# Nanobody recognition of a Trm112 family protein

The surface covered by this nanobody is made largely of loops, with hydrophobic side chains and prolines bordered by acidic residues and a lysine. It belongs to the target, a Trm112 family protein from the TACK group. All structures and binding effects described here are predicted by computation, and none has been measured experimentally.

Target sequence: MKRNMVEILACPMDKHHPLELFECGSDGDKVLEGALYCTECSRFYPIIDEIPVMLPDELRDKEEEMEFLKKNRESLPEKVTGSASPWHL

Starting nanobody: QLQLVESGGGLVQAGGSMRLSCAASGTSSFDYMGWHRQAPGKQRELVAKILGGRIKYDDSVKGRFTISRDNTKNTVYLQMNSLKVEDTAVYYCAAATFIDPSQLYWGQGTQVTVSS

Folding the sequences together gives this model.
Amino acid sequence: MKRNMVEILACPMDKHHPLELFECGSDGDKVLEGALYCTECSRFYPIIDEIPVMLPDELRDKEEEMEFLKKNRESLPEKVTGSASPWHL
Amino acid sequence: QLQLVESGGGLVQAGGSMRLSCAASGTSSFDYMGWHRQAPGKQRELVAKILGGRIKYDDSVKGRFTISRDNTKNTVYLQMNSLKVEDTAVYYCAAATFIDPSQLYWGQGTQVTVSS
């Protein structure tokens, strides 16, 4: 995901903008791994292999995203890893 | 708005094969394309999905079903081999984009009936 995409992204659940961006790994202007966070509904959306997973809950993969949170626990804020929706560590 | 058009369902004998197609209207490209199914009295469940370059299958269909997409036609396919009576369901195509993922698009569904 290019970092400047955060300027146009909104929470798919409540349309809140802007989302907070937390980078776990980057290459120039590209975020390779990271998280987007909605301060209104406390939902997170992982960035995996440059892909922001901004999908409704019924299409999201809990098992994959729990592994993502474990991998990136030290790089992400506690509000993302420990208390965010739809799931957390 | 995007529209999904499903085709290829019908009646097939157990052990047979069938291919489902789902074509998206317009020039949009999707970040998610997938197949879900709903058997009578059950909840809708994932069959197979493509998310970016990653493919995932439900364990009940691994080795028998293959999801693929044709990027030039904006179309996703489900090749179903070695069909079982338990595969009888309405099959739904789903698609979403990351720009507006709150808009999840579903097809109308196509019936697949596997007879013994």
């Amino acid at each position: 995901m290019k970092r400047n995409m955060v300027e146009i992204l909104a929470c798919p659940m409540d349309k809140h903008h802007p989302l907070e961006l937390f980078e776990c790994g980057s290459d120039g202007d590209k975020v390779l791994e990271g998280a987007l966070y909605c301060t209104e509904c406390s939902r997170f959306y992982p960035i995996i292999d440059e892909i922001p997973v901004m999908l409704p809950d019924e299409l999201r993969d809990k098992e994959e995203e729990m592994e993502f949170l474990k991998k990136n626990r030290e790089s992400l804020p506690e509000k993302v890893t420990g208390s965010a929706s739809p799931w957390h560590l | 708005q995007l529209q999904l058009v499903e085709s290829g369902g019908g009646l097939v004998q157990a052990g047979g094969s069938m291919r489902l197609s789902c074509a998206a209207s317009g020039t949009s490209s999707f970040d998610y394309m997938g197949w879900h199914r709903q058997a009578p009295g059950k909840q809708r469940e994932l069959v197979a999905k493509i998310l970016g370059g990653r493919i995932k299958y439900d364990d009940s269909v691994k080795g028998r079903f293959t999801i693929s997409r044709d990027n030039t036609k904006n179309t996703v396919y489900l090749q179903m081999n070695s069909l079982k009576v338990e595969d009888t369901a309405v099959y739904y195509c789903a698609a979403a984009t990351f720009i507006d993922p709150s808009q999840l698009y579903w097809g109308q569904g196509t019936q697949v009936t596997v007879s013994s």

Numbering is sequential along each chain, without an antibody scheme. Initially, the binder's Tyr32 (CDR1), Leu51 (CDR2) and Phe98 (CDR3) gather around target Leu55, while its Arg54 and Lys56 (CDR2) pair with target Glu64 and Asp61, respectively. All replacements are in the binder, and each mutant is built from and compared with the baseline, the best design so far.

## The hydrophobic centre and the CDR2 flank

The first mutant, with tryptophan in place of Tyr32 and methionine in place of both Leu51 and Phe98, comes out behind in the prediction. The original side chains all lie against target Leu55, so changing them together may disturb their shared fit, but the mutant yields no reliable pose to confirm this.

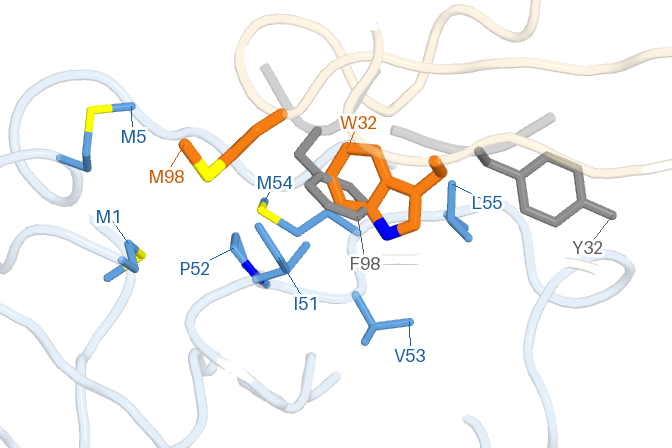
Binder Met98 and Trp32 with target Ile51 through Leu55, showing old side chains in gray, new ones in orange and target residues in blue. The close-ups each come from a single predicted structure, whose polar contacts are dashed; only those that persist from model to model count as bonds in the text.

Methionine in place of Leu51, with proline in place of Ile99 in CDR3, is predicted to be neutral. Met51 keeps target Val53 and trades target Leu55 for Ile51, while Pro99 meets target Leu9 instead of Ile8. These hydrophobic exchanges seem to balance, and the starting design remains the baseline.

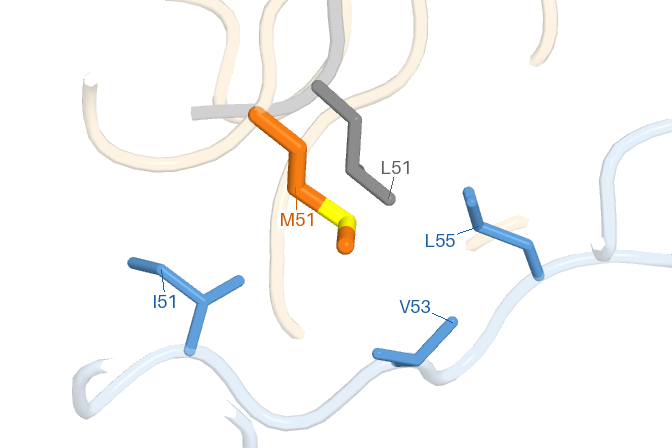
Methionine in place of binder Leu51, with target Ile51, Val53 and Leu55.

With glutamate in place of both Gly52 and Lys56, and histidine in place of Arg54, computed binding goes down. CDR2 gives up the positive charges that paired with target Asp61 and Glu64 and acquires negative ones. Repulsion is a plausible cause, although the mutant cannot be placed with confidence.

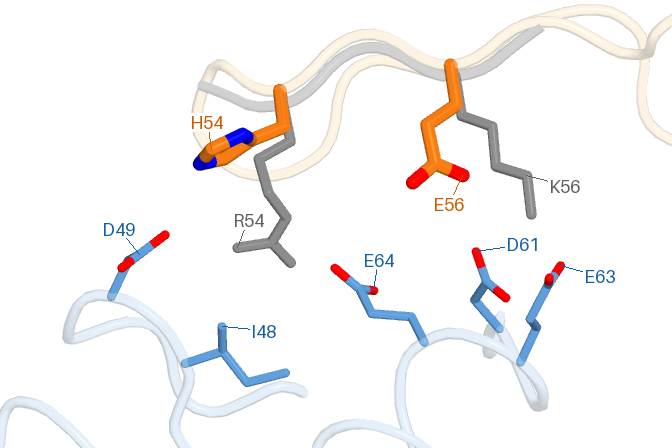
Binder His54 and Glu56, laid onto the earlier pose, with target Asp49, Asp61 and Glu64.

## The CDR3 loop and its neighbours

The modelled interface improves with tyrosine in place of Ser102 and alanine in place of Leu104, and both enter the baseline. Whereas the serine hydrogen-bonds to target Lys15, the tyrosine spreads over target Pro12, Met13, Leu55 and Pro56 and bonds to that leucine's backbone. Ala104 retains target Pro56 and Leu59 and adds Glu58, which the binder's framework Trp106 now engages too. Binder Lys49 also pairs with target Glu64. Either replacement could be responsible.

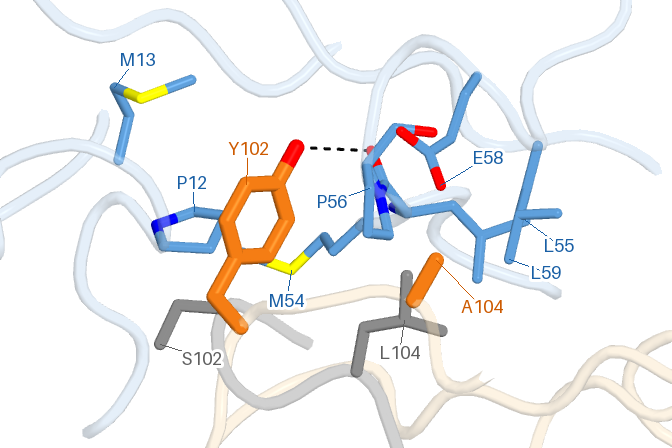
Binder Tyr102 and Ala104 with target Pro12, Met13, Leu55, Pro56, Glu58 and Leu59.

Leucine in place of Ala96, with serine in place of Tyr102, leaves predicted affinity about level, so neither is kept. Leu96 reaches target Leu55, which alanine only grazes, whereas Ser102 surrenders the tyrosine's packing and hydrogen bond. Added contact between binder Phe98 and target Pro52 and Val53 may help compensate.

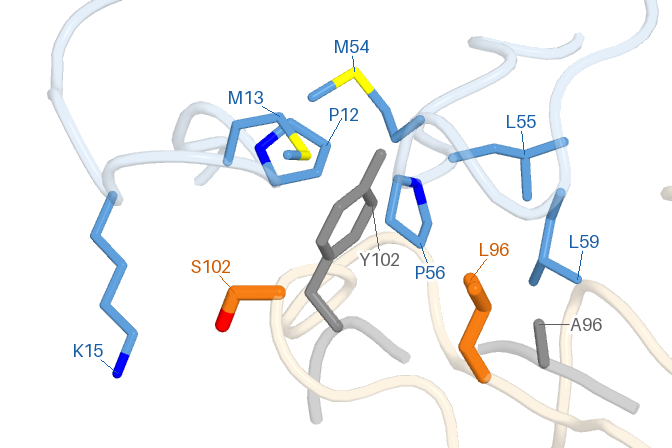
Binder Ser102 and Leu96 with target Pro12, Lys15 and Leu55.

Tyrosine in place of Phe98 and methionine in place of Tyr102 are together predicted to be neutral, and the baseline stands. Tyr98 gains a hydrogen bond to the backbone of target Pro52 but leaves target Ile51 and Leu55. Met102 reproduces its predecessor's packing without the hydrogen bond, so gains and losses may cancel.

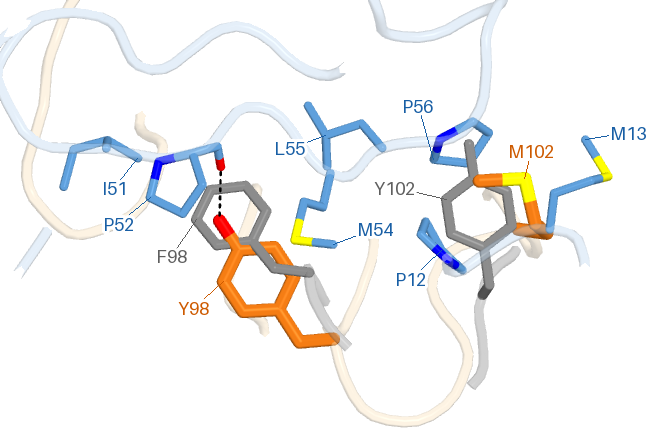
Binder Met102 and Tyr98 with target Pro12, Pro52, Met54 and Leu55.

Computed binding hardly moves with lysine in place of Arg54 and tryptophan in place of Gln103, and neither is adopted. The arginine's salt bridge, by now with target Asp49, gives way to lysine packing against target Ile51. Trp103, like the glutamine, merely brushes target Pro56, so its large ring finds little use.

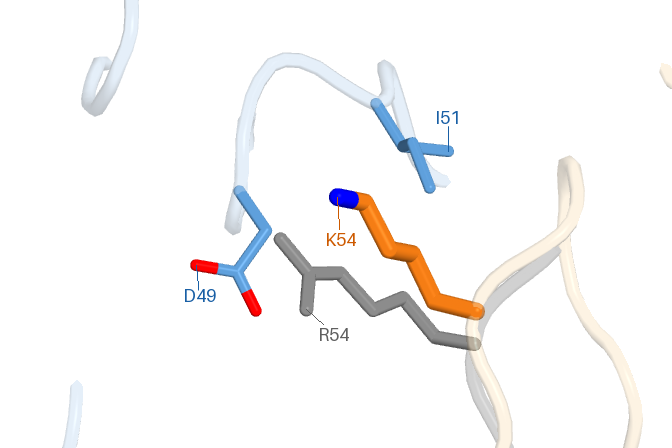
Lysine in place of binder Arg54, with target Asp49 and Ile51.

A mutant with glycine in place of Tyr102 and aspartate in place of Gln103 comes out ahead in the prediction and becomes the baseline. Local contacts do not explain this, since the tyrosine's interactions disappear and Asp103 has no stable partner. Elsewhere, binder Phe98 gains target Pro52 and Val53, and binder Ile99 gains target Ile8. A more flexible loop may seat these hydrophobic residues better.

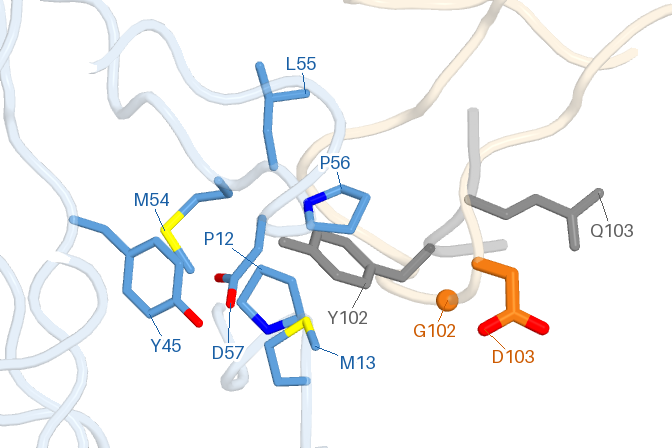
Binder Gly102 and Asp103 with target Pro12, Met13, Leu55 and Pro56.

## The rim around target Ile8 and Lys15

Predicted affinity is lower with serine in place of Ile99 and glycine in place of Pro101. The isoleucine's packing against target Met5 and Ile8 is lost, as is the proline's against target Ala10, Cys11 and Pro12. Target Lys15 gains a hydrogen bond to the binder's Gly101 backbone and a salt bridge to its Asp103. Apparently these cannot offset the combined loss of packing and a polar serine near hydrophobic surface.

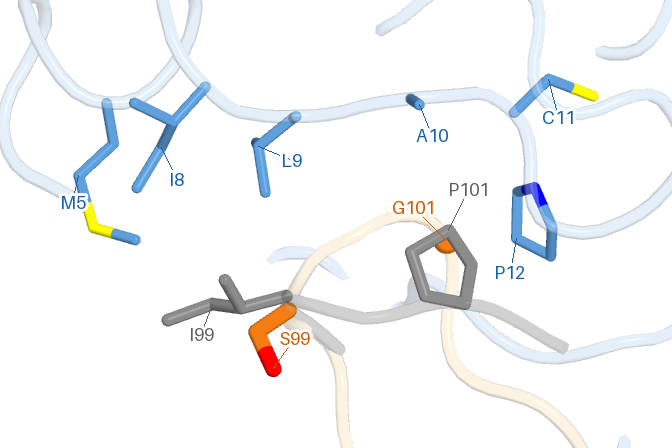
Binder Gly101 and Ser99 with target Met5 and Ile8 through Pro12.

With valine in place of Ala96 and glycine in place of Pro101, computed binding goes up, and both are carried forward. The same bonds to target Lys15 form, but here binder Ile99 is retained and Val96 rests against target Leu55. Because this mutant and the previous one share the glycine, their difference lies at positions 96 and 99, plausibly in hydrophobic coverage.

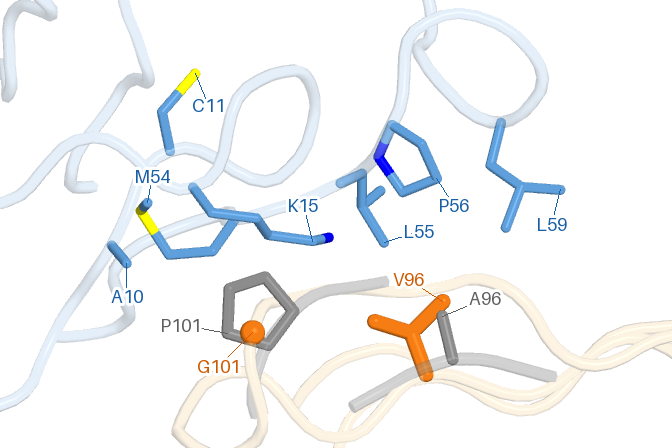
Binder Gly101 and Val96 with target Ala10, Lys15 and Leu55.

Phenylalanine in place of both Lys56 and Gly101 is predicted to be neutral and is not retained. Phe56 has no lasting contact, and the salt bridge to target Asp61 goes with the lysine. Phe101 lies against target Ile8, Ala10 and His17 and bonds to that isoleucine backbone to backbone, while binder Gly102 takes over the bond to target Lys15. Gains on this rim may balance losses at the acidic flank.

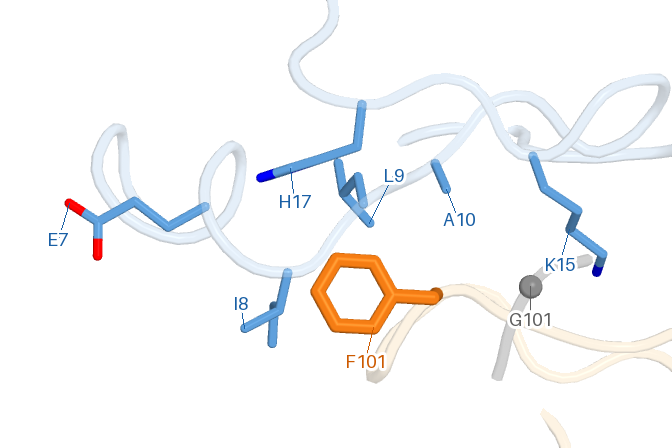
Phenylalanine in place of binder Gly101, with target Ile8, Ala10, Lys15 and His17.

Threonine in place of Ser29 and serine in place of Gly102 make little difference to computed binding, leaving the baseline unchanged. Position 29, in CDR1, has no steady partner in either form. Ser102 meets target Pro12 and Met54 and hydrogen-bonds to the latter's backbone, yet these additions bring no evident advantage.

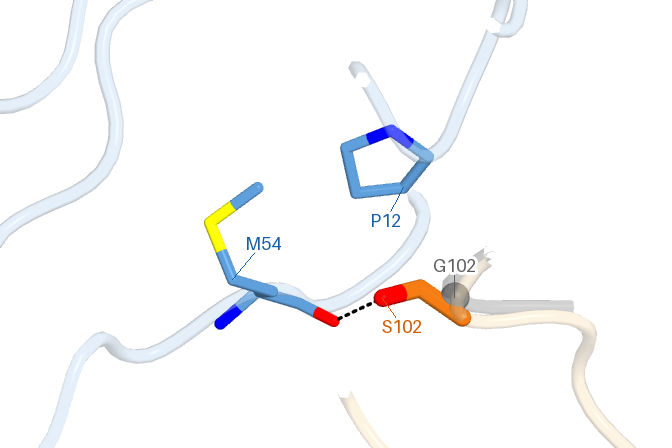
Serine in place of binder Gly102, with target Pro12 and Met54.

The combination of isoleucine in place of Leu51, serine in place of Thr97 and alanine in place of Ile99 is predicted to be beneficial and joins the baseline. The contacts offer no explanation. Binder position 51 loosens its hold on target Val53, position 97 remains without a stable partner, and Ala99 only skims target Met5, Ile8 and Leu9. A large side chain at 99 is evidently dispensable here.

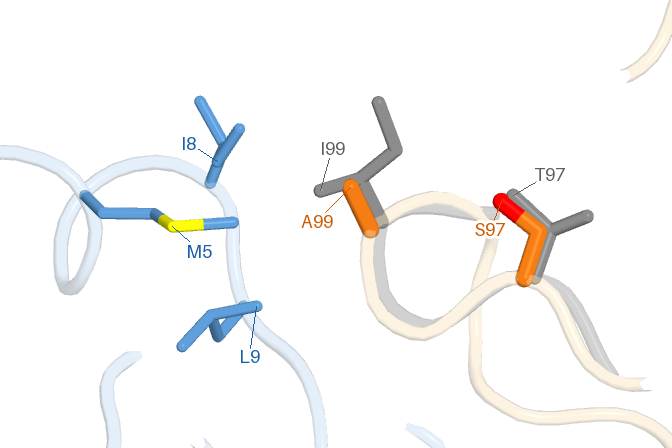
Binder Ala99 and Ser97 with target Met5, Ile8 and Leu9.

## The surface between target Lys15 and Leu55

The modelled interface deteriorates sharply with methionine in place of Gly52, valine in place of Phe98 and asparagine in place of Asp103. In the baseline, the phenylalanine spans target Ile51 through Leu55 and the aspartate pairs with target Lys15. Valine's shorter reach and asparagine's lack of charge could both matter, as could bulk at 52, but no dependable pose emerges.

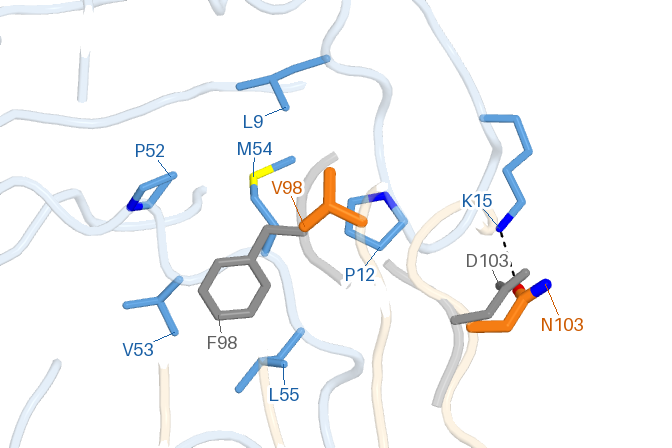
Binder Val98 and Asn103 with target Lys15 and Pro52 through Leu55.

With tyrosine in place of Gly101 and glycine in place of Asp103, predicted affinity is much lower. Tyr101 leans on target Ala10 and Lys15, but the backbone hydrogen bond and salt bridge to that lysine vanish. Since an aromatic residue at 101 was tolerated earlier, losing these polar partners seems a likelier cause than size alone.

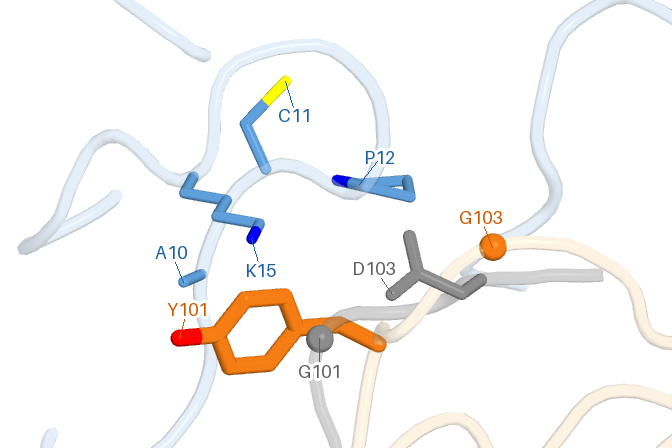
Binder Tyr101 and Gly103 with target Ala10, Pro12 and Lys15.

A mutant carrying alanine in place of both Val96 and Gly101, and serine in place of Gly102, comes out far behind in the prediction. Ala96 scarcely reaches target Leu55, Ala101 meets target Pro56 instead of Lys15, and binder Asp103 loses its salt bridge. The serine was tolerated before, which points tentatively to the alanines or to the combination.

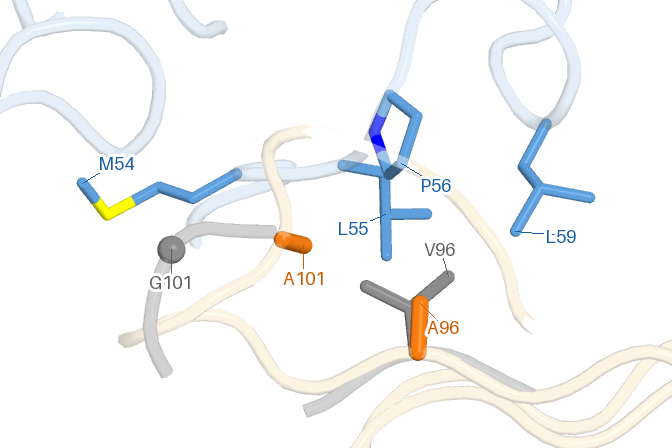
Binder Ala101 and Ala96 with target Leu55, Pro56 and Leu59, the old binder laid onto the new pose.

Computed binding goes down steeply with tryptophan in place of Val96 and tyrosine in place of Gly102. Trp96 contacts target Met54 and Leu55, and Tyr102 contacts target Pro12, but binder Phe98 loses target Ile51, Val53 and Leu55. The added rings appear to win their contacts at the phenylalanine's expense.

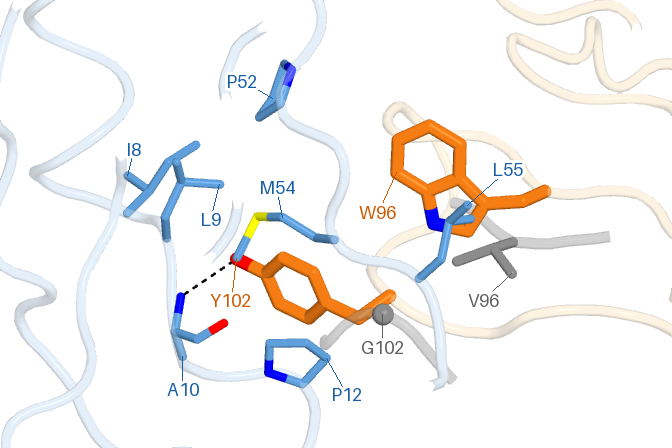
Binder Tyr102 and Trp96 with target Pro12, Met54 and Leu55.

Isoleucine in place of Tyr32, with leucine in place of Phe98, is predicted to be strongly deleterious. Ile32 gains target Ile51 and Val53 but leaves Leu59, while Leu98 reaches target Met5 and keeps only Pro52 and Met54 of the ring's former partners. The pose shifts, breaking polar links to target Lys15, Glu58 and Asp61, which suggests that one or both aromatics help position the whole binder.

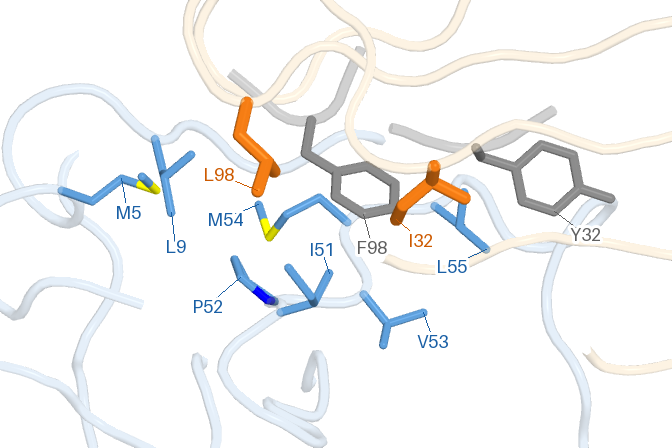
Binder Leu98 and Ile32 with target Met5 and Ile51 through Leu55.

With methionine in place of Phe98 and isoleucine in place of Gly101, the modelled interface deteriorates greatly. Ile101 preserves the backbone bond to target Lys15 and touches target Ala10, whereas Met98 covers only target Val53 and Met54. The missing ring is a likely cause, although a branched residue at 101 may also strain the loop.

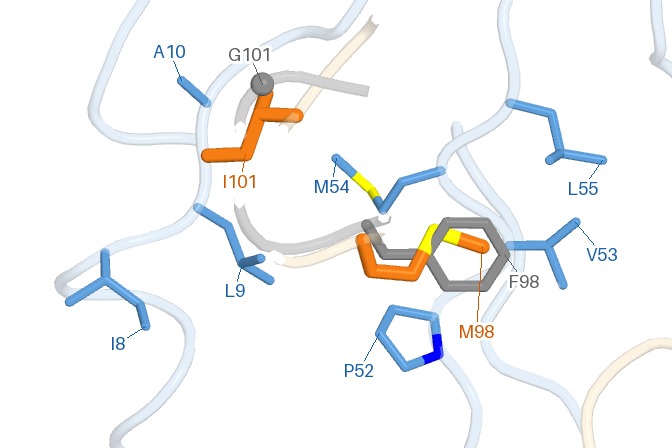
Binder Met98 and Ile101 with target Ala10, Val53 and Met54.

## The interface as a whole

The best design is the baseline carrying Ile51, Val96, Ser97, Ala99, Gly101, Gly102, Asp103 and Ala104. It comes out far ahead of the starting nanobody in the prediction, with a confidently modelled interface.

Final nanobody: QLQLVESGGGLVQAGGSMRLSCAASGTSSFDYMGWHRQAPGKQRELVAKIIGGRIKYDDSVKGRFTISRDNTKNTVYLQMNSLKVEDTAVYYCAAVSFADGGDAYWGQGTQVTVSS

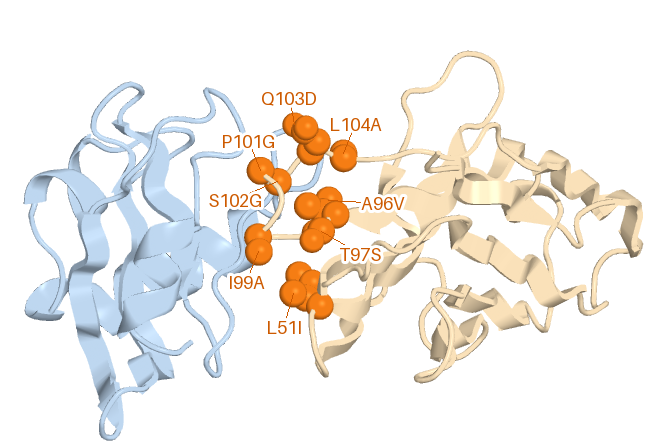
The final complex, with the target pale blue, the binder pale orange and side chains that differ from the start as orange spheres.

The predictions favor a binder that covers target Ile51 through Leu55 with phenylalanine at 98, supported at target Leu55 by its own Tyr32 and a modest hydrophobic residue such as valine at 96. Tyrosine is tolerated at 98, whereas every mutant with a nonaromatic residue there falls behind, always alongside other replacements. Binder Tyr32, His36, Ala104 and Trp106 surround target Leu59, and the tryptophan also hydrogen-bonds to target Glu58.

Around this centre, the predictions favor complementary charge and a CDR3 rich in small residues. Binder Lys49, Arg54 and Lys56 face the acidic patch of target Asp49, Asp61 and Glu64, while binder Asp103 and the Gly101 backbone hold target Lys15. The models argue against making CDR2 acidic, removing the polar partners of target Lys15, or adding bulk that draws binder Phe98 off its hydrophobic seat.